Designing a minibinder for an Actinomycetota N-acetyltransferase

The binder covers an exposed strand near the N-terminus of its target, an N-acetyltransferase family protein from Actinomycetota, together with the neighboring helices. The first strand of the 80-residue binder pairs with the target strand, while a binder helix lies against the helical surface.

Target sequence: MVEAARATVVVRDATAEDLPAVAAIYTHYVLRTTMTFNTQVRTPREWVQRFEDDVVGGPYHLKVAERDGAVAGYVESLRFRPKPAYDRSVELSVYVAPDATGGGLGSALYGAMLTTLEADDRFHRAYAIIALPNDTSVVFHERWGFVHRGTLSEAGHKFGRYLDVAYYERAL

Starting binder: GKDDDGLKVVLDIEIEMTIWKKGKWRDVTTRVEVTQEPGKPVKVKVTTTLEGKEATVELPKFDLVAIFKAAIAQIQILLN

This is the structural model for those sequences.
Amino acid sequence: MVEAARATVVVRDATAEDLPAVAAIYTHYVLRTTMTFNTQVRTPREWVQRFEDDVVGGPYHLKVAERDGAVAGYVESLRFRPKPAYDRSVELSVYVAPDATGGGLGSALYGAMLTTLEADDRFHRAYAIIALPNDTSVVFHERWGFVHRGTLSEAGHKFGRYLDVAYYERAL
Amino acid sequence: GKDDDGLKVVLDIEIEMTIWKKGKWRDVTTRVEVTQEPGKPVKVKVTTTLEGKEATVELPKFDLVAIFKAAIAQIQILLN
Repeated sequence: MVEAARATVVVRDATAEDLPAVAAIYTHYVLRTTMTFNTQVRTPREWVQRFEDDVVGGPYHLKVAERDGAVAGYVESLRFRPKPAYDRSVELSVYVAPDATGGGLGSALYGAMLTTLEADDRFHRAYAIIALPNDTSVVFHERWGFVHRGTLSEAGHKFGRYLDVAYYERAL
Repeated sequence: GKDDDGLKVVLDIEIEMTIWKKGKWRDVTTRVEVTQEPGKPVKVKVTTTLEGKEATVELPKFDLVAIFKAAIAQIQILLN
């Protein structure tokens, strides 16, 4: 008789073989939510090029969470702004497959990414840029030590409506 | 579970990272094991391995923010 079930989660750096699963997760959020301001599905070629430029050839990270042998979420670090004086700042975003939310995968991914970035001597500040309303994301980021720095009124436009955008900041 | 089954692993999280520090990539693994004796609160063990060295701490509850604060501190210790 089994009194408790063991659950296993692996968080690891992504390889190019993970990109189709990452793309599938992100595409859901592009098409169905305001959690990303991207409005067009990113092609497989675009995913490979970003991975090669930013992760393989650059200082940024893409990490995946596996549960039961399947990729169920990812976290990425991104260039904060294109001007070189911003290069020691980093933007973070995390996405969990819609059928896998609520199980702590986002926290495991964010914990792994923040651990990686705090050890990385190239980065100084992390940012999360959150389309509002999104109380779940706000509470999540505050729990991970991010602090609200400002809200831009109606800076985004998606699905025929304007959206406020909040900037959250964490020291590294 | 049954009181006579002993200690059970309830959750196992393995985190494999490559970090950039002082001009080189370093492989780090952090493992979080949650165990429970029947009738008692869960115990959390956080073990970080870096370049053949290891640090371990036990925490009183499952809290991923606290767990990753511990992992960051372990990395700092192992880098010194």

All structures and outcomes here are computed, with each design judged at its modelled interface and nothing measured. Each candidate makes swaps in the reference, the best binder so far.

The first candidate is V10I/L64M. Binder V10 makes a backbone hydrogen bond with target A7, and L64, on the binder helix, rests against target S107 and W144. The pair is predicted to improve binding and becomes the reference. I10 has no steady contact, but M64 also reaches target A108, so the flexible methionine may fit this patch better.

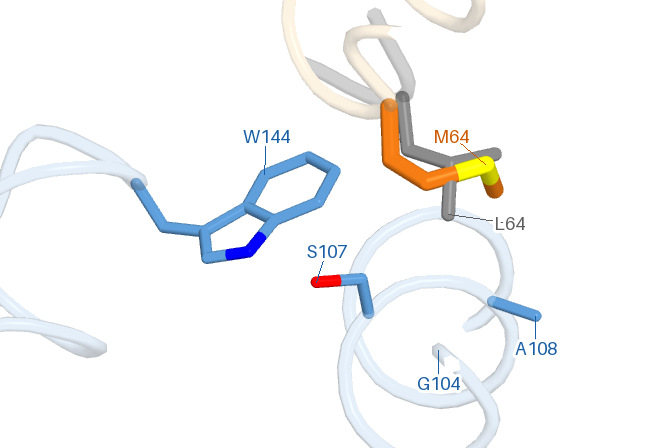
L64M near target S107, A108 and W144, with the old side chain gray, the new one orange and target residues blue. Dashes in these pictures mark polar contacts in a single prediction; the text counts only contacts that most of the models share.

In I15V/M64R/I72V, the original I15 touches target V11, M64 occupies its patch, and I72 grazes target T115 and E118. The swaps are predicted to impair binding greatly. Both valines make contacts, but R64 loses target A108, the binder shifts, and its D63 loses a salt bridge to target R143. A charge may suit this largely nonpolar patch poorly.

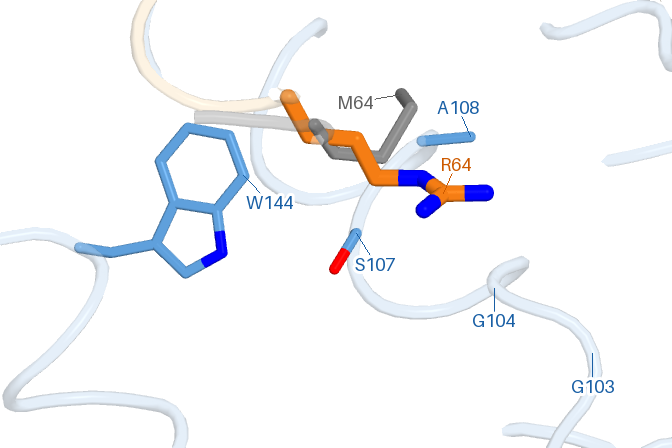
M64R beside target S107, A108 and W144.

T18S/K21V/M64F changes M64 along with T18, which brushes target D13 and T116, and K21, which brushes target A119. A large impairment of binding is predicted. The binder moves: S18 skims target K63, V21 has no stable partner, and F64 meets target G103 and G104. Leaving the W144 patch may be the cost.

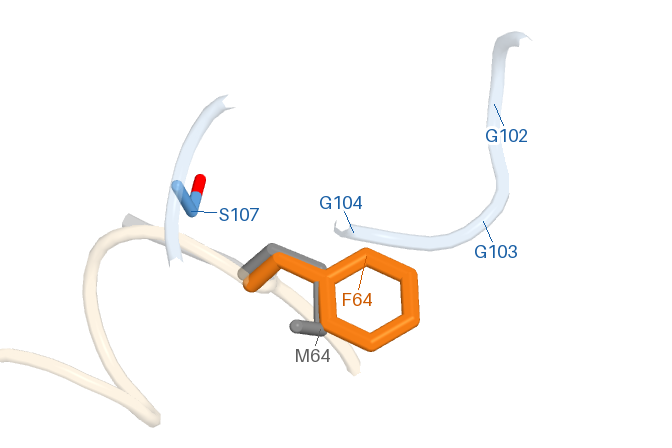
M64F near target G103, G104 and S107, with the old binder laid onto the new pose.

M17P/M64F/F68Q alters M64, M17 (against target A112 and T115) and F68 (against target A108, G111, A112 and W144). This is predicted to impair binding severely. F64 keeps the methionine's partners and Q68 hydrogen-bonds to target E118, but Q68 loses both alanines and P17 makes only glancing contact. Lost packing, and proline's poor fit in a strand, are plausible causes.

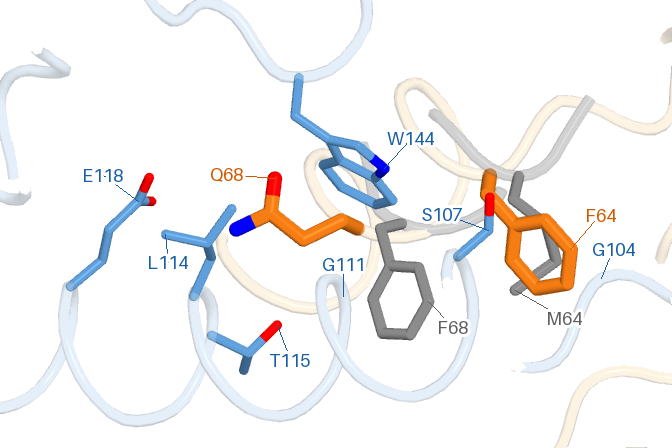
F68Q and M64F among target S107, G111, E118 and W144.

Next comes I19R/R31Y/V65N. Binder I19 lightly touches target T115, T116 and A119, R31 hydrogen-bonds to the target's A5 backbone, and V65 leans on target R143 and W144. The candidate is predicted to impair binding sharply. The binder cannot be placed reliably, leaving no new contacts to explain why.

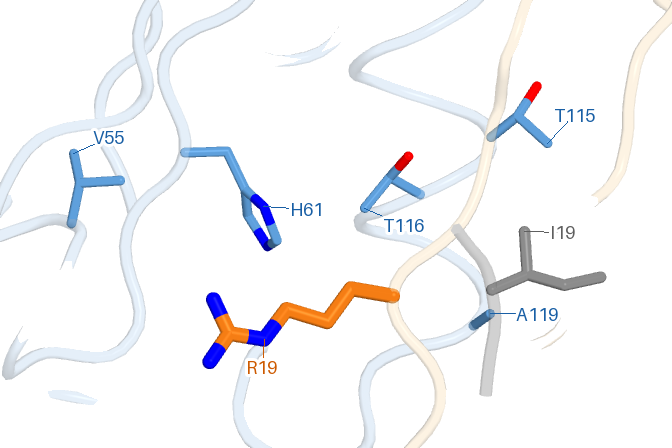
I19R near target T115, T116 and A119, with the variant laid onto the earlier pose.

In E14L/F68H/A71Q, E14 pairs through its backbone with target V9 and V11, F68 lies against the target helices, and A71 has no lasting contact. The swaps are predicted to improve binding and are kept. L14 preserves the pairing. H68 hydrogen-bonds to target T115, E118 and the G111 backbone while still touching W144, and Q71 bonds to T115. Satisfying these polar groups may help, as may new contacts from binder W20 to target D120 and R122.

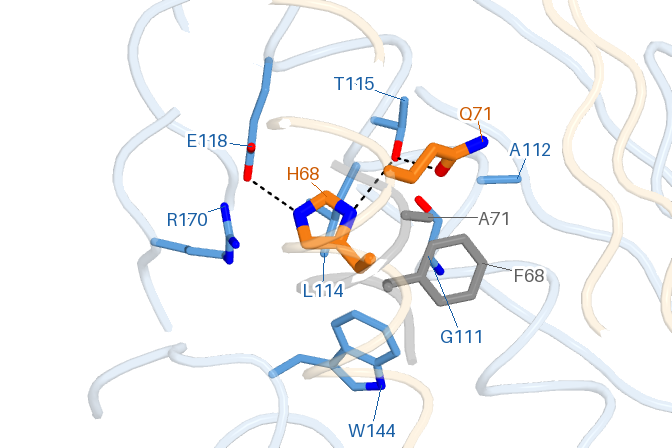
F68H and A71Q with target G111, T115, E118 and W144.

I13G/E16M/K21G acts on the binder strand, where I13 touches target V9, E16 pairs with target V11, and K21 meets target A119. It is predicted to impair binding. M16 adds contact with target R12, but the glycines give up most side-chain contact, and binder W20 loses its partners. Glycine probably also loosens the strand.

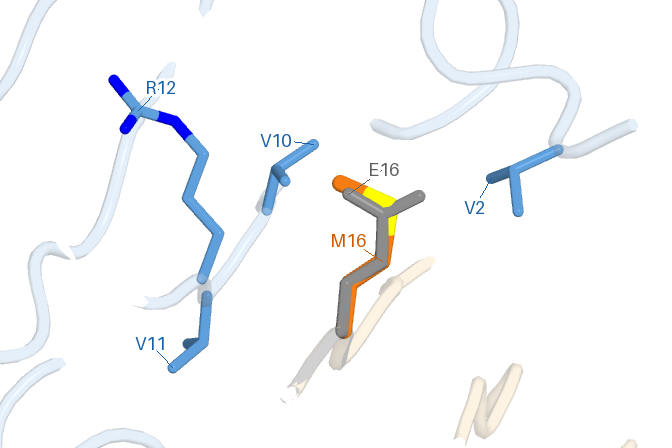
E16M beside target V10, V11 and R12.

D63G/M64S replaces the aspartate that bridges to target R143 and the methionine next to it. The prediction is impaired binding. G63 has no steady contact and S64 retains only target W144, suggesting that these residues are too small to span the site.

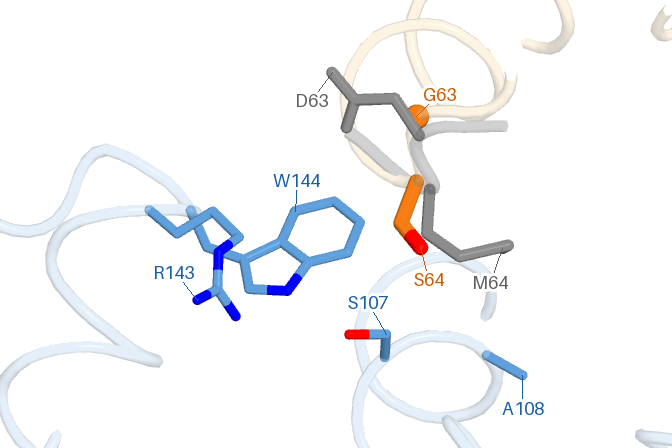
M64S and D63G near target S107, A108, R143 and W144.

In M17I/W20R/I72R, M17 contacts target A112 and T115, W20 target D120 and R122, and I72 target T115 and E118. Predicted to improve binding, this becomes the reference. I17 touches target D13, K63 and T115. R20 forms salt bridges with target D120 and D121, and R72 with target E118. These attractions may outweigh repulsion from the target's nearby R122 and R170.

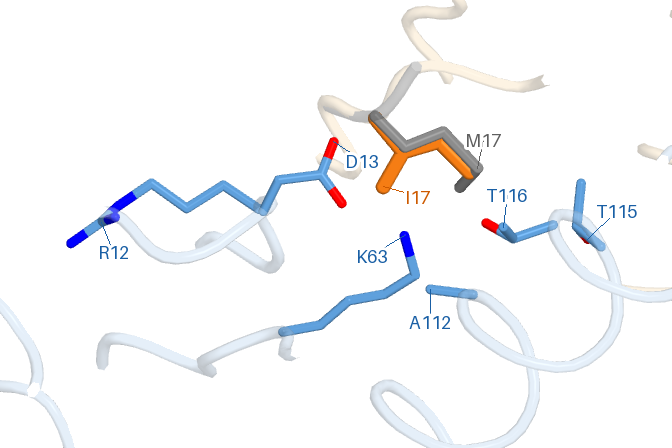
M17I among target D13, K63, A112 and T115.

L14K/R20Y/M64F changes the backbone-paired L14, the salt-bridging R20 and M64 beside target W144. Together the swaps are predicted to impair binding. K14 keeps the pairing and F64 adds target G104, while Y20 stays against target D120 and R122 without salt bridges. Losing that charge pairing may contribute.

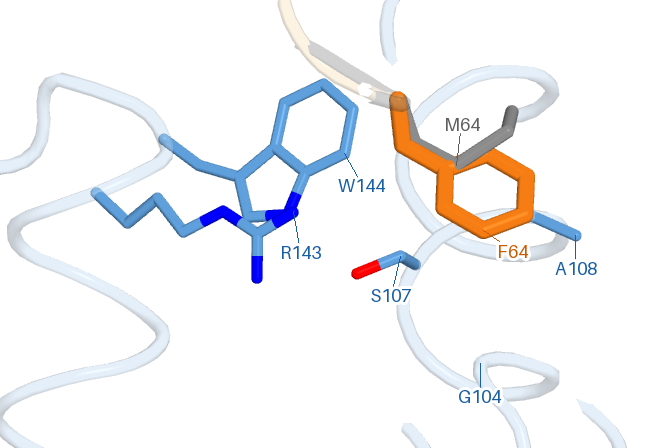
M64F against target G104, S107, A108 and W144.

In K8R/R20M/D63A, K8 has no stable partner, whereas R20 and D63 pair with opposite charges on the target. The set is predicted to impair binding. R8 and A63 make no steady contact, and M20 only skims target A119 and D120. The missing salt bridges are a possible reason.

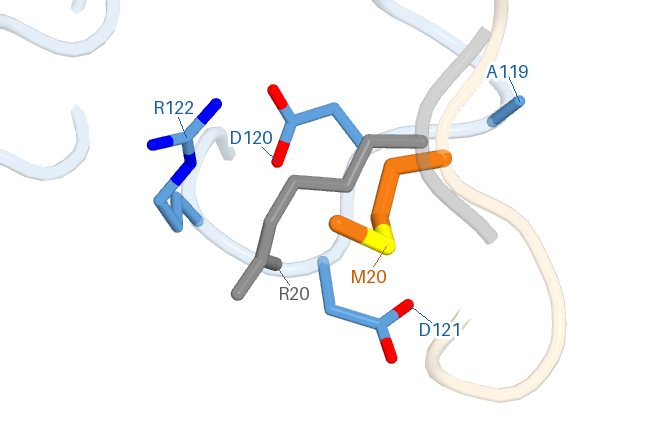
R20M near target A119, D120, D121 and R122.

L7K/V9Q/W25K involves L7, which lacks a steady contact, V9, which grazes target A5, and W25, which grazes target H61 and R122. It is predicted to improve binding and is carried forward. The new residues make little or no contact, but binder K8 and I10 now form backbone hydrogen bonds with target A5. The longer pairing may offset the loss of salt bridges to target D121 and R143.

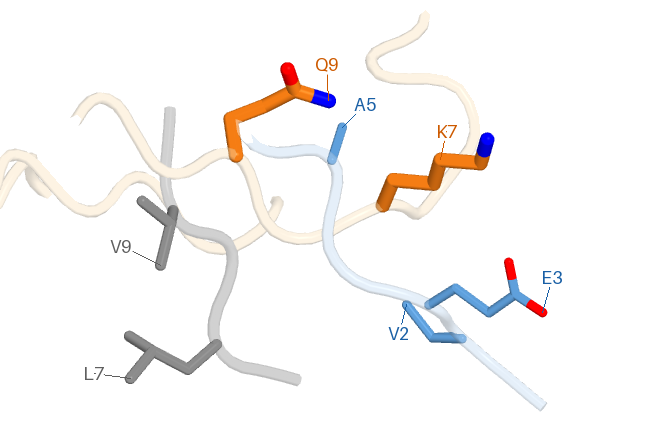
V9Q and L7K near target V2, E3 and A5, with the old binder laid onto the new pose.

In K8Y/R20M/V65S, K8 engages target A4 and A5, R20 target D120 and R122, and V65 target R143 and W144. The swaps are predicted to impair binding heavily. Y8 disengages, while M20 and S65 keep only faint contacts. Loosening several sites at once probably accounts for the size of the effect.

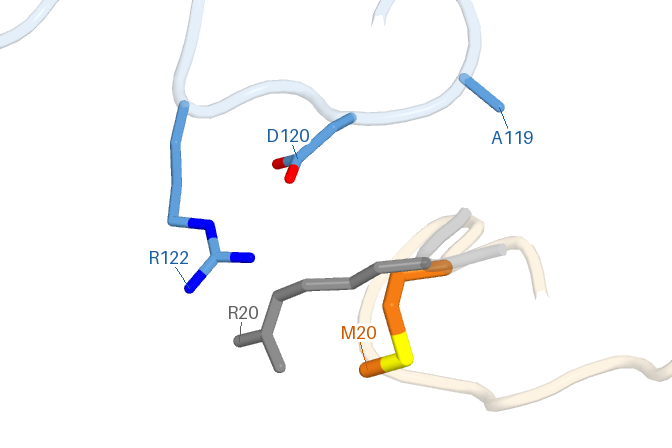
R20M beside target A119, D120 and R122.

I13Y/I17N replaces I13, against target V9, and I17, against target K63 and T115. Impaired binding is predicted. Y13 hydrogen-bonds to the target's G103 backbone, and N17 to target K63, T116 and the A112 backbone, but pairing with target A5 disappears. The new bonds may not repay the cost of taking polar groups out of water.

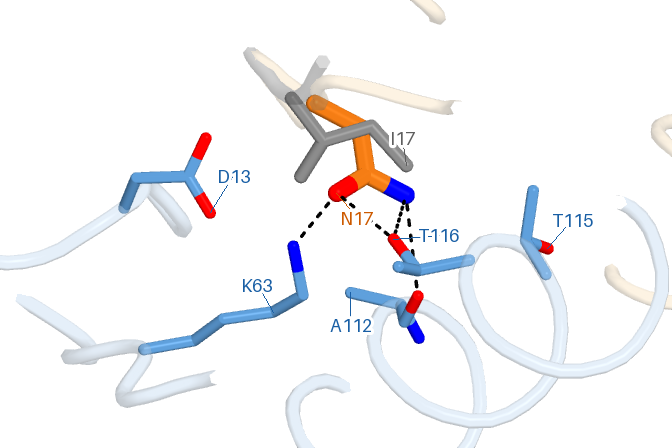
I17N among target K63, A112, T115 and T116.

I17M/H68F restores starting residues in place of I17, beside target K63 and T115, and H68, bonded to target G111, T115 and E118. Predicted binding is essentially unchanged, so the reference stays. M17 and F68 regain their original contacts, while pairing with target A5 is lost. Nonpolar packing may compensate for the missing hydrogen bonds.

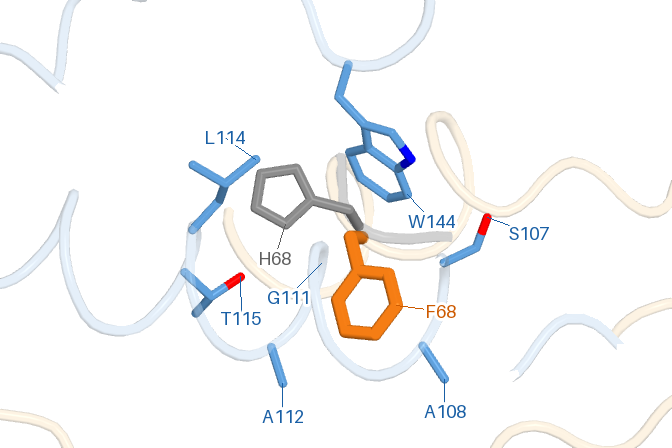
H68F among target A108, G111, A112, T115 and W144.

The best design carries L7K/V9Q/V10I/E14L/M17I/W20R/W25K/L64M/F68H/A71Q/I72R. Its interface is modelled confidently, and it is predicted to bind far better than the start.

Final binder: GKDDDGKKQILDILIEITIRKKGKKRDVTTRVEVTQEPGKPVKVKVTTTLEGKEATVELPKFDMVAIHKAQRAQIQILLN

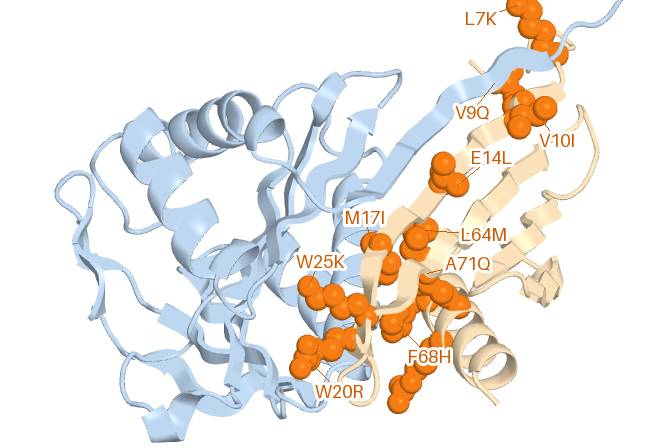
The final complex, with the target pale blue, the binder pale orange and side chains that differ from the start as orange spheres.

The predictions favor a binder strand whose positions 8 to 18 hydrogen-bond along the target from A5 to D13, with nonpolar side chains at binder positions 13 and 17 and arginine at 20 near the target's acidic loop. On the binder helix, they favor methionine at 64 and valine at 65 against target W144, histidine or phenylalanine at 68, glutamine at 71 for target T115, and arginine at 72 for target E118. Because swaps come in groups, each preference is an inference. The predictions disfavor candidates that put glycine or proline in the pairing strand, remove the charge at 20, make 65 polar, or trade M64 for a charged, small or aromatic residue.